Mutations in an antibody Fv modelled against a Synechocystis putative carboxymethylenebutenolidase

The starting design was an antibody Fv, a pair of heavy and light variable domains, that could not be placed reliably on its target, a putative carboxymethylenebutenolidase from Synechocystis sp. All structures and outcomes described here came from computation, and none from measurement.

Target sequence: MTVDIKTTLVTIPNQNLQIAGYLAEPVAVGQYPVVIVIQEIFGVNSHIRDVTERVAKEGYVAIAPAIYQRQAPGFEEGYTPEGIEAGRKLKDQTSSAEILSDLEATIAYAQTLPNVKPEEVGLIGFCFGGWIVYLGASLPTVKATASFYGAGIPHWAPGTAEPPITYTDKIQGTLYAFFGLEDTSIPMADTEQIEQALTKYQVNHKIFRYPGADHGFFCDQRASYNAEAAADAWQKVKQLFQTELK

Starting design: VH: QVQLVQSGAEVKKPGSSVKVSCKASGGTFSYYAISWVRQAPGQGLEWMGGIIPIFGTANYAQKFQGRVTITADKSTSTAYMELSSLRSEDTAVYYCARDKYDFWSGYRGMDVWGQGTTVTVSS VL: QSVLTQPPSASGTPGQRVTISCSGSSSNIGSDTVNWYQQLPGTAPKLLIYSNNQRPSGVPDRFSGSKSGTSASLAISGLQSEDEADYYCAAWDDSLSGPVFGGGIKLTVL

A model of the two together, with the target as the first chain:
């Protein structure tokens, strides 16, 4: 079911910080679950805005917060070597505690909207955003998480923080993780480590591994786009959100 | 073990073009650039540009903008560098290198190099 | 002229510690990490140090790197005859949107 949507640039307050957000929501009167859409290392760019709109067209209030608001307000890059270096530097300057606080602020902001169901929160994120939503799945209000090609979940965090895998015991919702088998930034051993952790702590989960798919396979603005993998993954995301966000 | 194997030496006339190939084997082609670096006789290293195959986009040093074209063919794991309007000062050894842009750990430099391709431009 | 500045040569005797310098600016070394390359005569360069002070697999621990402000150093302890080579520093330069190299330094052993 595809619905008409409207889009708005919003400001998400978090104490003294004003986080820029891209909001997409159904036009029709109703109460909709919220889905937070989390950027790659490149900011809330045209791809992330497109995904935010696609989620909203499925009957959700979708919001993409600017993860780099502290480091570089308004940061947005394309898929170039310059974009990688700039985005990577900003990623390394983030803080897990600040990311979690900004996710909580984004949830709180969405819950002030008159068309949002207050306890129906989903997450979806890509690359760095896949990492972030795994971490964010530990928040007790999160019911459904779609983590796409999240690198470093078992072994990386900014500064001296613990990697997101160490938060697996706090995940109460359902988590789907999506990986390409050709994605060498995420070795098979990492995906197995993630699966083992989710199983150990009895998290409701599924792991989808796509033959022939590389890092960024969901993004139709990149050479790595894999139409078959992207279509299957999107069907799984729709099923996840339909099942877990009521 | 990743290896980069380049095409053979070339002798060219001024005003012509040269296209050097760089085939990767023994590893992934996806997440790192293939960069091109040249070295004139008795001189230092000079970055010309590179391409990240997963993104399909190329980046060029300003000095070579307009004369160099860098492409990649993922199906054959091969990168190409074409330099046009050749001059005698373009006589050099041309290297391809795996230039690692690690979006988690930062820029990690060129960790695998091809054997080099000698291009001689003589009138 | 190279963007990063290195002295043209250095020398040492076997067993000594030698320090090789590299000078840049706020647009490169001052804001990004430094890599070092070793080039033996007649061969392609080899990555020796990345991320300021990290060694790739197979590089002996007698090679070490450091960075302070806009300058970087490569130290070679226990100098050996096979260390005779050209050494290049390199860094990503934000203003040029790409990697830049020093002019290279020829290290002579004995």
């Amino acid at each position: 079911m595809t619905v008409d949507i409207k889009t708005t640039l919003v400001t998400i307050p978090n104490q003294n910080l004003q986080i820029a957000g891209y909001l997409a929501e159904p036009v029709a009167v109703g109460q909709y679950p919220v889905v937070i859409v989390i950027q790659e290392i490149f900011g809330v760019n045209s791809h992330i805005r497109d995904v935010t709109e696609r989620v909203a067209k499925e009957g959700y209030v979708a919001i993409a917060p600017a993860i780099y608001q502290r480091q570089a307000p308004g940061f947005e890059e394309g898929y170039t070597p310059e974009g990688i270096e700039a985005g990577r530097k900003l990623k390394d300057q983030t803080s897990s505690a600040e990311i979690l606080s900004d996710l909580e602020a984004t949830i709180a902001y969405a819950q002030t909207l008159p068309n949002v169901k207050p306890e129906e929160v989903g997450l979806i994120g890509f690359c760095f955003g896949g990492w972030i939503v795994y971490l964010g799945a530990s928040l007790p209000t999160v019911k459904a998480t779609a983590s796409f090609y999240g690198a470093g979940i078992p072994h990386w965090a900014p500064g001296t923080a613990e990697p997101p895998i160490t938060y697996t015991d706090k995940i109460q919702g359902t988590l789907y993780a999506f990986f390409g088998l050709e994605d060498t930034s995420i070795p098979m051993a990492d995906t197995e480590q993630i699966e083992q952790a989710l199983t150990k702590y009895q998290v409701n989960h599924k792991i989808f591994r796509y033959p022939g798919a590389d890092h960024g396979f969901f993004c139709d603005q990149r050479a790595s786009y894999n139409a078959e993998a992207a279509a299957d993954a999107w069907q799984k995301v729709k099923q996840l959100f339909q099942t877990e966000l009521k | 073990q990743v290896q980069l194997v380049q095409s053979g030496a070339e002798v060219k006339k001024p005003g012509s073009s040269v296209k050097v190939s760089c085939k990767a084997s023994g590893g992934t082609f996806s997440y790192y650039a293939i960069s091109w670096v040249r070295q004139a006789p008795g001189q230092g290293l000079e970055w010309m540009g590179g391409i990240i195959p997963i993104f399909g986009t190329a980046n060029y040093a300003q000095k070579f903008q307009g004369r160099v074209t860098i492409t990649a063919d993922k199906s054959t794991s091969t990168a190409y560098m074409e330099l046009s309007s050749l001059r005698s000062e373009d006589t050099a050894v041309y290297y391809c290198a795996r230039d690692k842009y690690d979006f988690w750990s930062g820029y990690r430099g060129m960790d695998v190099w091809g054997q080099g391709t000698t291009v001689t431009v003589s009138s | 002229q190279s963007v990063l500045t290195q002295p043209p040569s250095a020398s040492g005797t076997p067993g000594q510690r030698v320090t090789i310098s590299c000078s840049g600016s706020s647009s490169n070394i001052g804001s990004d990490t430094v890599n070092w390359y070793q080039q033996l005569p007649g061969t392609a360069p080899k990555l020796l140090i990345y991320s300021n002070n990290q060694r790739p697999s197979g590089v002996p621990d007698r090679f070490s790197g450091s960075k302070s402000g806009t300058s970087a150093s490569l130290a070679i302890s226990g100098l050996q005859s096979e260390d005779e080579a050209d050494y290049y520093c390199a860094a990503w330069d934000d203003s040029l949107s790409g990697p830049v190299f020093g002019g290279g330094i020829k290290l002579t052993v004995l």

Residues were numbered sequentially along each chain, not by an antibody numbering scheme, and those of the Fv are marked heavy or light. Each mutant was made from, and compared with, the best design up to that point, called the template.

Heavy Y31S in CDR-H1 and heavy F55W in CDR-H2 were together predicted to impair binding. One mutation removed an aromatic ring and the other enlarged one. Neither the mutant nor the starting design had a dependable placement, so contacts could not explain the loss, and the template was unchanged.

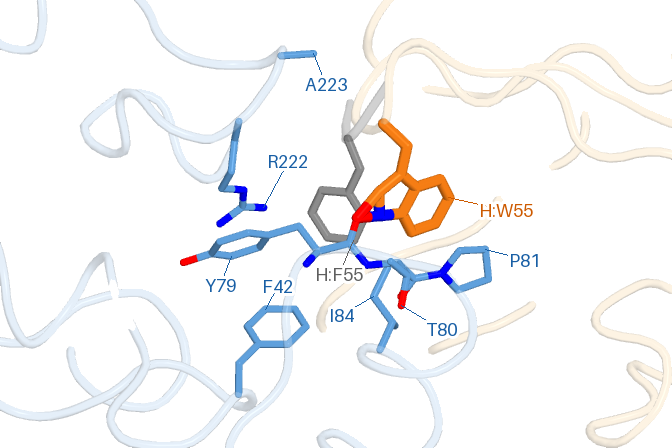
Heavy F55W is shown with target F42, Y79, P81, I84 and R222, with the old side chain in gray, the new one in orange and target residues in blue. Throughout, dashed lines are the polar contacts of just the one model drawn; some don't hold up in repeat predictions, and the text doesn't count them.

Heavy S30R with heavy Y31S gave a slightly better predicted binder, which became the template. The Fv now took up a defined position, in which heavy R30 lay against target E182 and formed a salt bridge with it, while heavy S31 grazed target D214. Arginine is a natural partner for glutamate, but the gain could also have come from removing the bulky tyrosine.

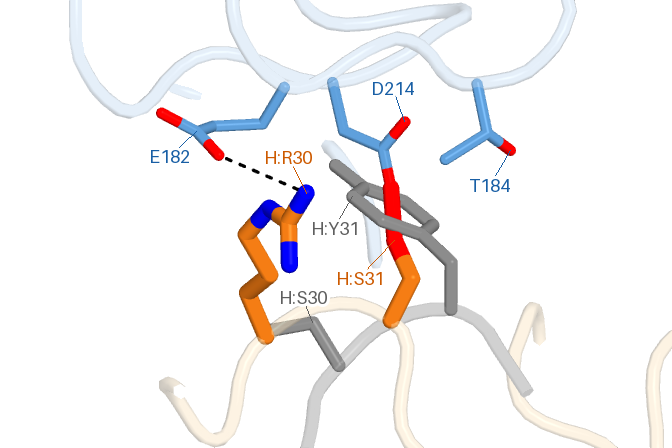
Heavy Y31S and S30R are shown with target E182, T184 and D214, with the old binder laid onto the new pose.

Heavy I52A combined with light S97Y probably lowered computed binding, and neither was kept. In the template, heavy I52 of CDR-H2 rested on target P81, and light S97 of CDR-L3 just reached target E82. The mutant could not be placed with confidence. Alanine may have lost nonpolar contact with the proline, or tyrosine may have been too large beside the glutamate.

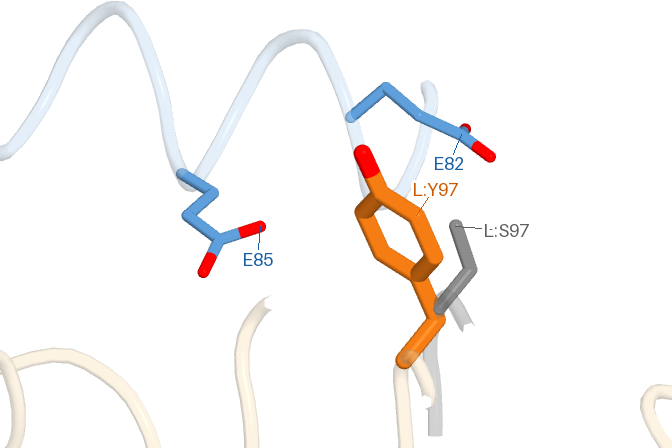
Light S97Y is shown with target E82 and E85.

Heavy R30S with heavy N59K left computed binding about the same. Heavy S30 gave up the salt bridge to target E182, while heavy K59 formed one to target E82, where the asparagine had had no stable partner. Heavy F103 also lost its contact with target F42. The gains and losses may have offset each other, and the template was retained.

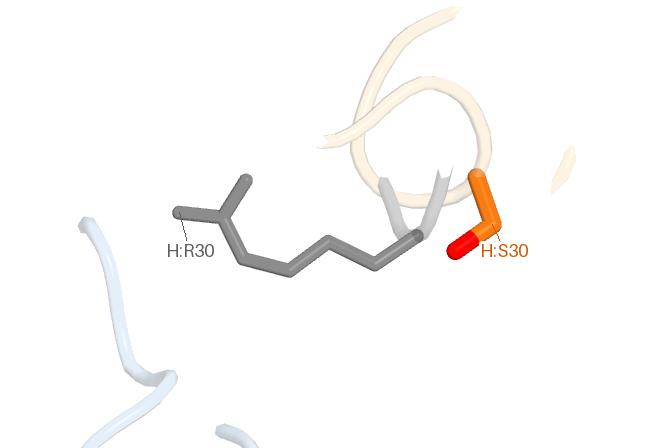
Heavy R30S is shown with the old binder laid onto the new pose and no target residue near enough to draw.

Heavy R30S with heavy F103I was predicted to improve binding, and this mutant became the template. The salt bridge to target E182 again disappeared, leaving heavy S30 only brushing target A223. In CDR-H3, heavy F103 had contacted target F42, I84, H215 and R222, whereas the isoleucine met target I41, F42, C127 and H215. Heavy W104 also gained contact with target C127. The smaller, branched side chain may have seated the loop better on this largely nonpolar patch, although it was not tested alone.

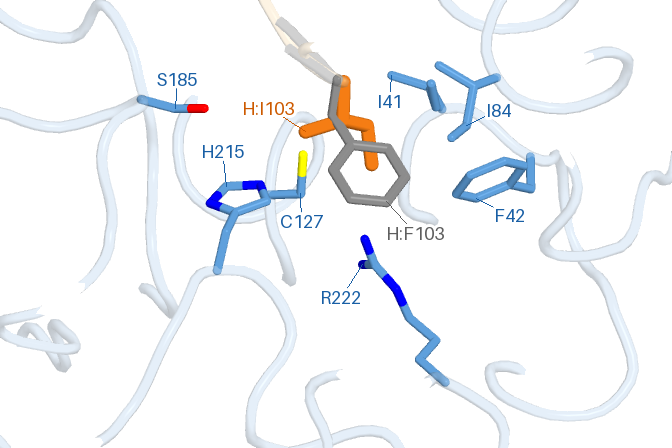
Heavy F103I is shown with target I41, F42, I84, C127, H215 and R222.

The triple mutant heavy A33T, heavy R108S and light S51D showed no appreciable change in predicted binding and was set aside. None of these positions held a stable target contact before or after. Elsewhere, hydrogen bonds appeared from heavy S30 to target D214, from heavy S31 to target T184, and between the backbones of heavy I54 and target A223. In exchange, heavy I103 left target I41 and F42, and light D32 lost a salt bridge to target R88.

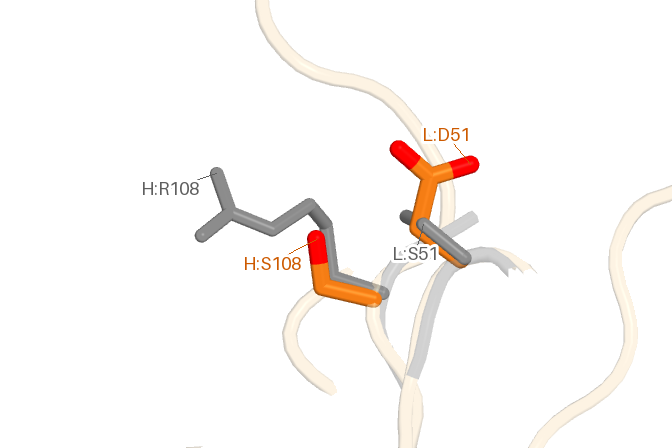
Heavy R108S and light S51D are shown with the old binder laid onto the new pose and no target residue within drawing range.

With heavy I103F and heavy R108Y, computed binding went down, and the template stood. Heavy I103 had sat against target I41, F42, C127 and H215, while heavy R108 had made no lasting contact. With aromatic rings at both CDR-H3 positions, the Fv had no reliable placement, so the loss could not be traced to a particular contact.

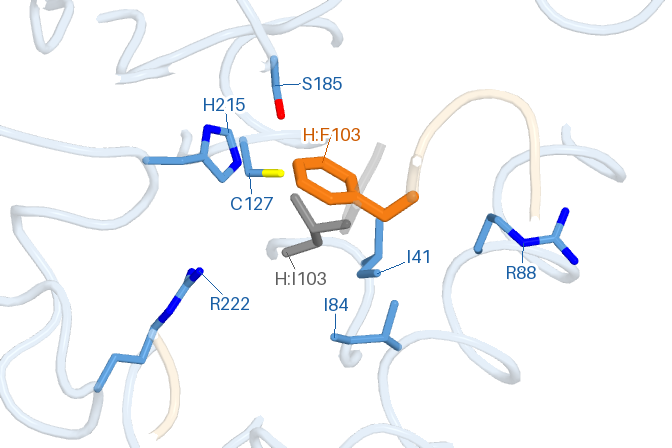
Heavy I103F is shown with target I41, I84, R88, C127, H215 and R222.

Heavy Y32F with heavy I103F made a far poorer predicted binder, which was discarded. Heavy Y32 had not engaged the target and lost only its hydroxyl, while heavy 103 again exchanged the isoleucine on the nonpolar patch for a ring. The mutant's position was uncertain. Heavy I103F was common to this loss and the preceding one, but a second mutation accompanied it each time.

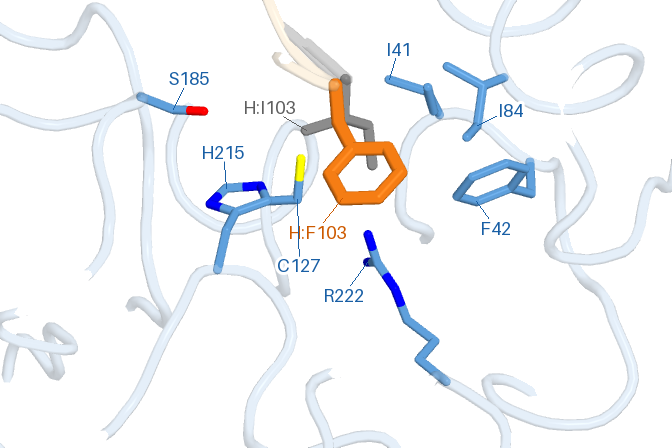
Heavy I103F is shown among target I41, F42, I84, C127, H215 and R222.

Heavy I103M alone was predicted to impair binding, so isoleucine stayed. Methionine preserved the contacts with target I41, F42, C127 and H215 and also reached target R222. A longer reach was therefore not enough. The flexible, unbranched chain may have fitted less snugly or been more costly to hold in place.

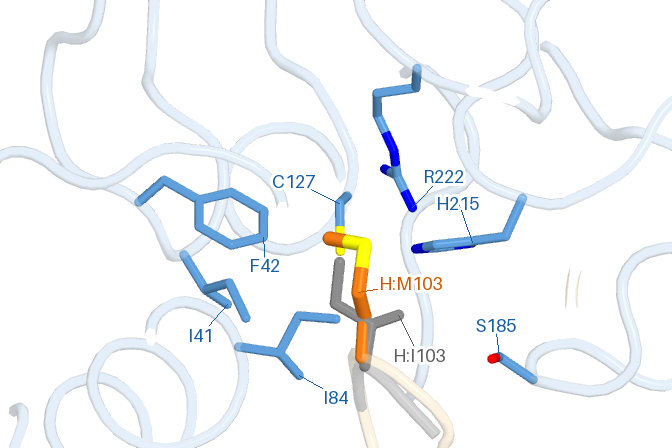
Heavy I103M is shown with target I41, F42, C127, H215 and R222.

Heavy A33T, K100S and R108S together with light S51D raised computed binding slightly, and all four entered the template. None of the positions touched the target consistently in either design. This mutant differed from the earlier triple mutant only by heavy K100S, which pointed to a small benefit from replacing the lysine in this background. The contacts did not reveal why.

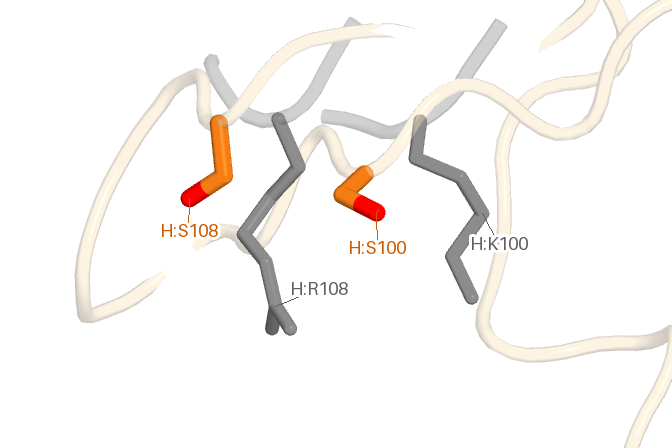
Heavy R108S and K100S are shown, with no target residue close enough to draw.

Heavy T33Y, heavy S100K and light P99V yielded a slightly better predicted binder and were carried forward. Heavy Y33 reached target P81, which the threonine had not, while heavy 100 and light 99 remained without stable contacts. Heavy T57 settled against target Y79 and T80 and hydrogen-bonded to the backbone of the former, and light D94 no longer lay near the like charge of target E85. Aromatic rings stack well on proline, making the tyrosine a plausible but unproven contributor.

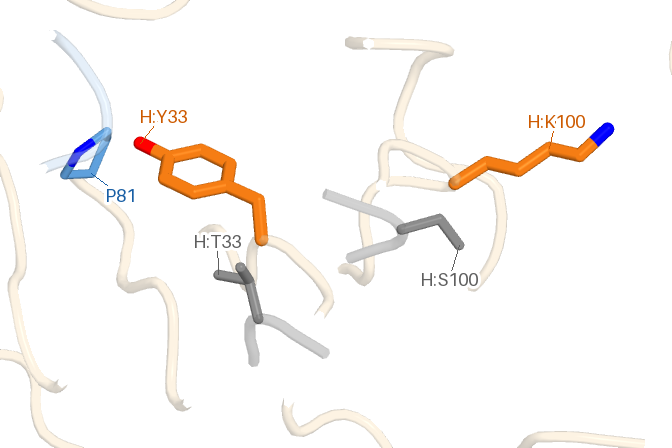
Heavy T33Y and S100K are shown with target P81.

Heavy Y101H with heavy I103F was predicted to improve binding greatly, giving a new template. Heavy Y101 had leaned on target I84, whereas the histidine had no steady partner. Heavy I103 by then touched only target I84 and H215, and phenylalanine kept both and added target C127. Heavy T28 gained contact with target T184, and heavy I54 gained contact with target H215 and a backbone hydrogen bond to target S224. Heavy I52 parted from target P81, as did heavy T57 from target Y79. Since heavy I103F had appeared in two poorer mutants, its value seemed to depend on its surroundings, and the smaller residue at heavy 101 may have helped accommodate it.

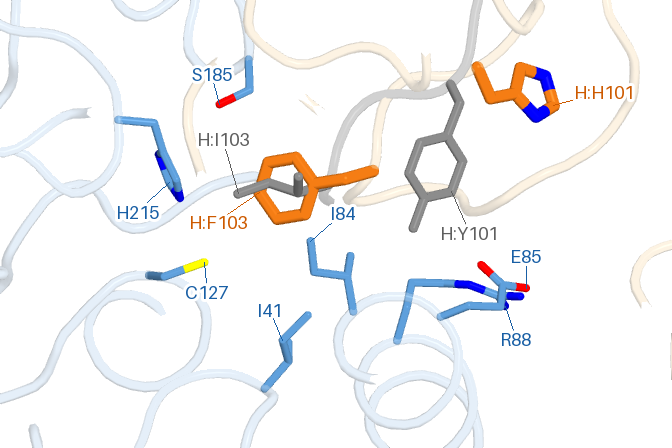
Heavy I103F and Y101H are shown with target I84, E85, R88, C127 and H215.

Heavy H101L probably impaired predicted binding and was not adopted. Neither histidine nor leucine made a persistent target contact, so any difference was presumably indirect, perhaps arising from the shape of CDR-H3.

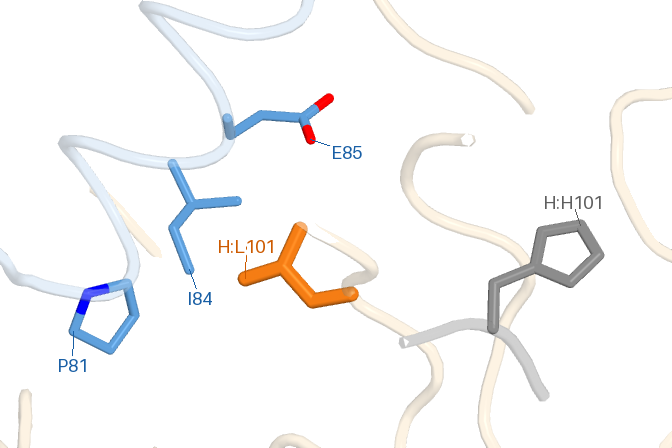
Heavy H101L is shown with target P81, I84 and E85, with the old binder laid onto the new pose.

With heavy H101T, computed binding fell sharply, and histidine was again kept. Threonine also had no stable target contact, but the surrounding interface rearranged. Heavy I54 lost its contacts with target D214 and H215 and traded its backbone hydrogen bond to target S224 for one to target A223. Heavy T57 regained its bond to the target Y79 backbone, and heavy D102 met target S185. These shifts suggested that heavy 101 influenced how neighbouring loops were presented.

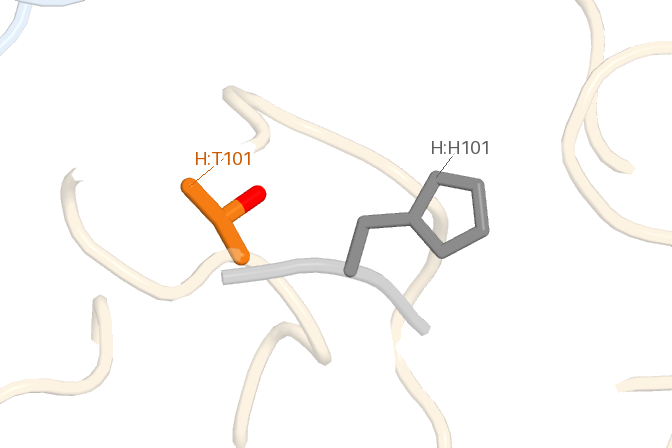
Heavy H101T is shown, with no target residue near enough to include.

Heavy S35N with heavy H101T was about level with the template in predicted binding and did not replace it. Neither position engaged the target before or after. Because heavy H101T alone had been far poorer, heavy S35N appeared to compensate for it, possibly by supporting CDR-H3 from within the Fv. Histidine was thus not indispensable at heavy 101.

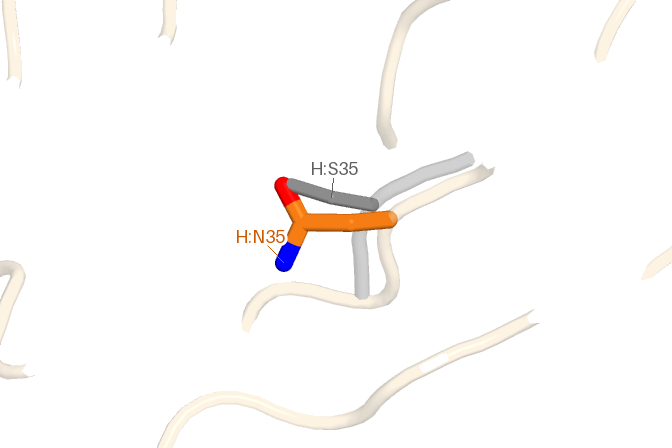
Heavy S35N is shown, with no target residue close enough to draw.

Heavy I52Y made a better predicted binder and was kept. The isoleucine had touched only target I84, while the tyrosine spanned target P81 and I84. Heavy T57 recovered its packing and hydrogen bond with target Y79. One backbone hydrogen bond from heavy I54 to target S224 and another from heavy F55 to target A223 were lost, as was the contact of heavy F103 with target I84. The gain belonged to this single mutation, most likely because the broad ring covered more of the nonpolar face of the target helix.

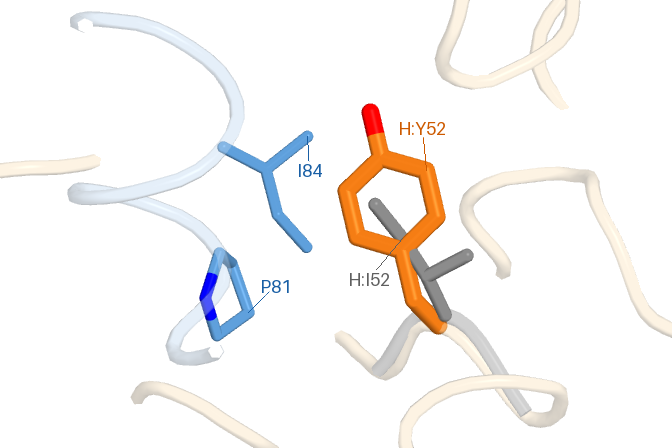
Heavy I52Y is shown with target P81 and I84.

This last mutant was the best design overall, a far better predicted binder than the starting Fv, with a confidently modelled interface. Its net mutations were heavy Y31S, A33Y, I52Y, Y101H and R108S, and light S51D and P99V.

Final design: VH: QVQLVQSGAEVKKPGSSVKVSCKASGGTFSSYYISWVRQAPGQGLEWMGGIYPIFGTANYAQKFQGRVTITADKSTSTAYMELSSLRSEDTAVYYCARDKHDFWSGYSGMDVWGQGTTVTVSS VL: QSVLTQPPSASGTPGQRVTISCSGSSSNIGSDTVNWYQQLPGTAPKLLIYDNNQRPSGVPDRFSGSKSGTSASLAISGLQSEDEADYYCAAWDDSLSGVVFGGGIKLTVL

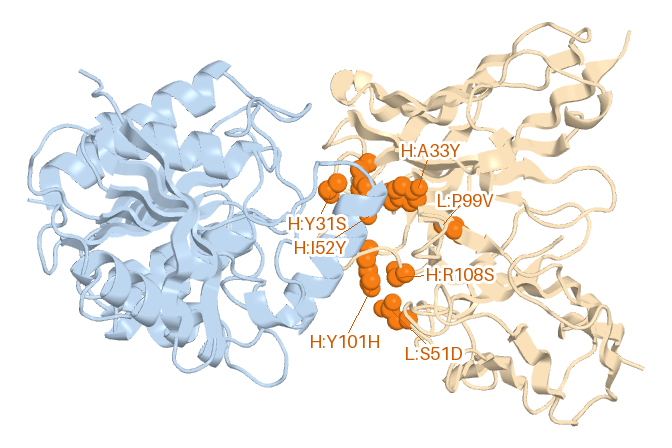
The whole final complex is shown with the target in pale blue, the binder in pale orange and the side chains that differ from the start as orange spheres.

Taken together, the predictions favored an interface built on aromatic heavy-chain residues. Heavy Y33 and Y52 covered target P81, with heavy Y52 extending to target I84, and heavy F55 lay against target F42, Y79, I84 and R222. Heavy I54 met target D214 and H215, heavy F103 met target C127 and H215, and heavy W104 lay among target K91, C127, F128, A151 and W156. Around this core, the small hydroxyl-bearing heavy S30, S31 and T57 hydrogen-bonded to target D214, T184 and the Y79 backbone, respectively. The acidic light D32 and D94 paired with target K89, and light W92 rested on target E85. Many of these residues were never varied alone, and the clearest direct support was for tyrosine at heavy 52.

At heavy 103 the predictions favored a hydrophobic side chain matched to its loop, with isoleucine preferred to methionine in an earlier template and phenylalanine doing well later alongside heavy H101. They disfavored threonine at heavy 101 without heavy N35, and probably leucine there, even though that position had no stable target contact. Heavy Y32F, I52A, F55W and R108Y and light S97Y appeared only in double mutants that were poorer or probably poorer, so the case against each was tentative. New salt bridges to target E182 or E82 accompanied little or no computed gain, and the predictions gave more support to close nonpolar coverage of the target surfaces around P81, I84, C127 and H215.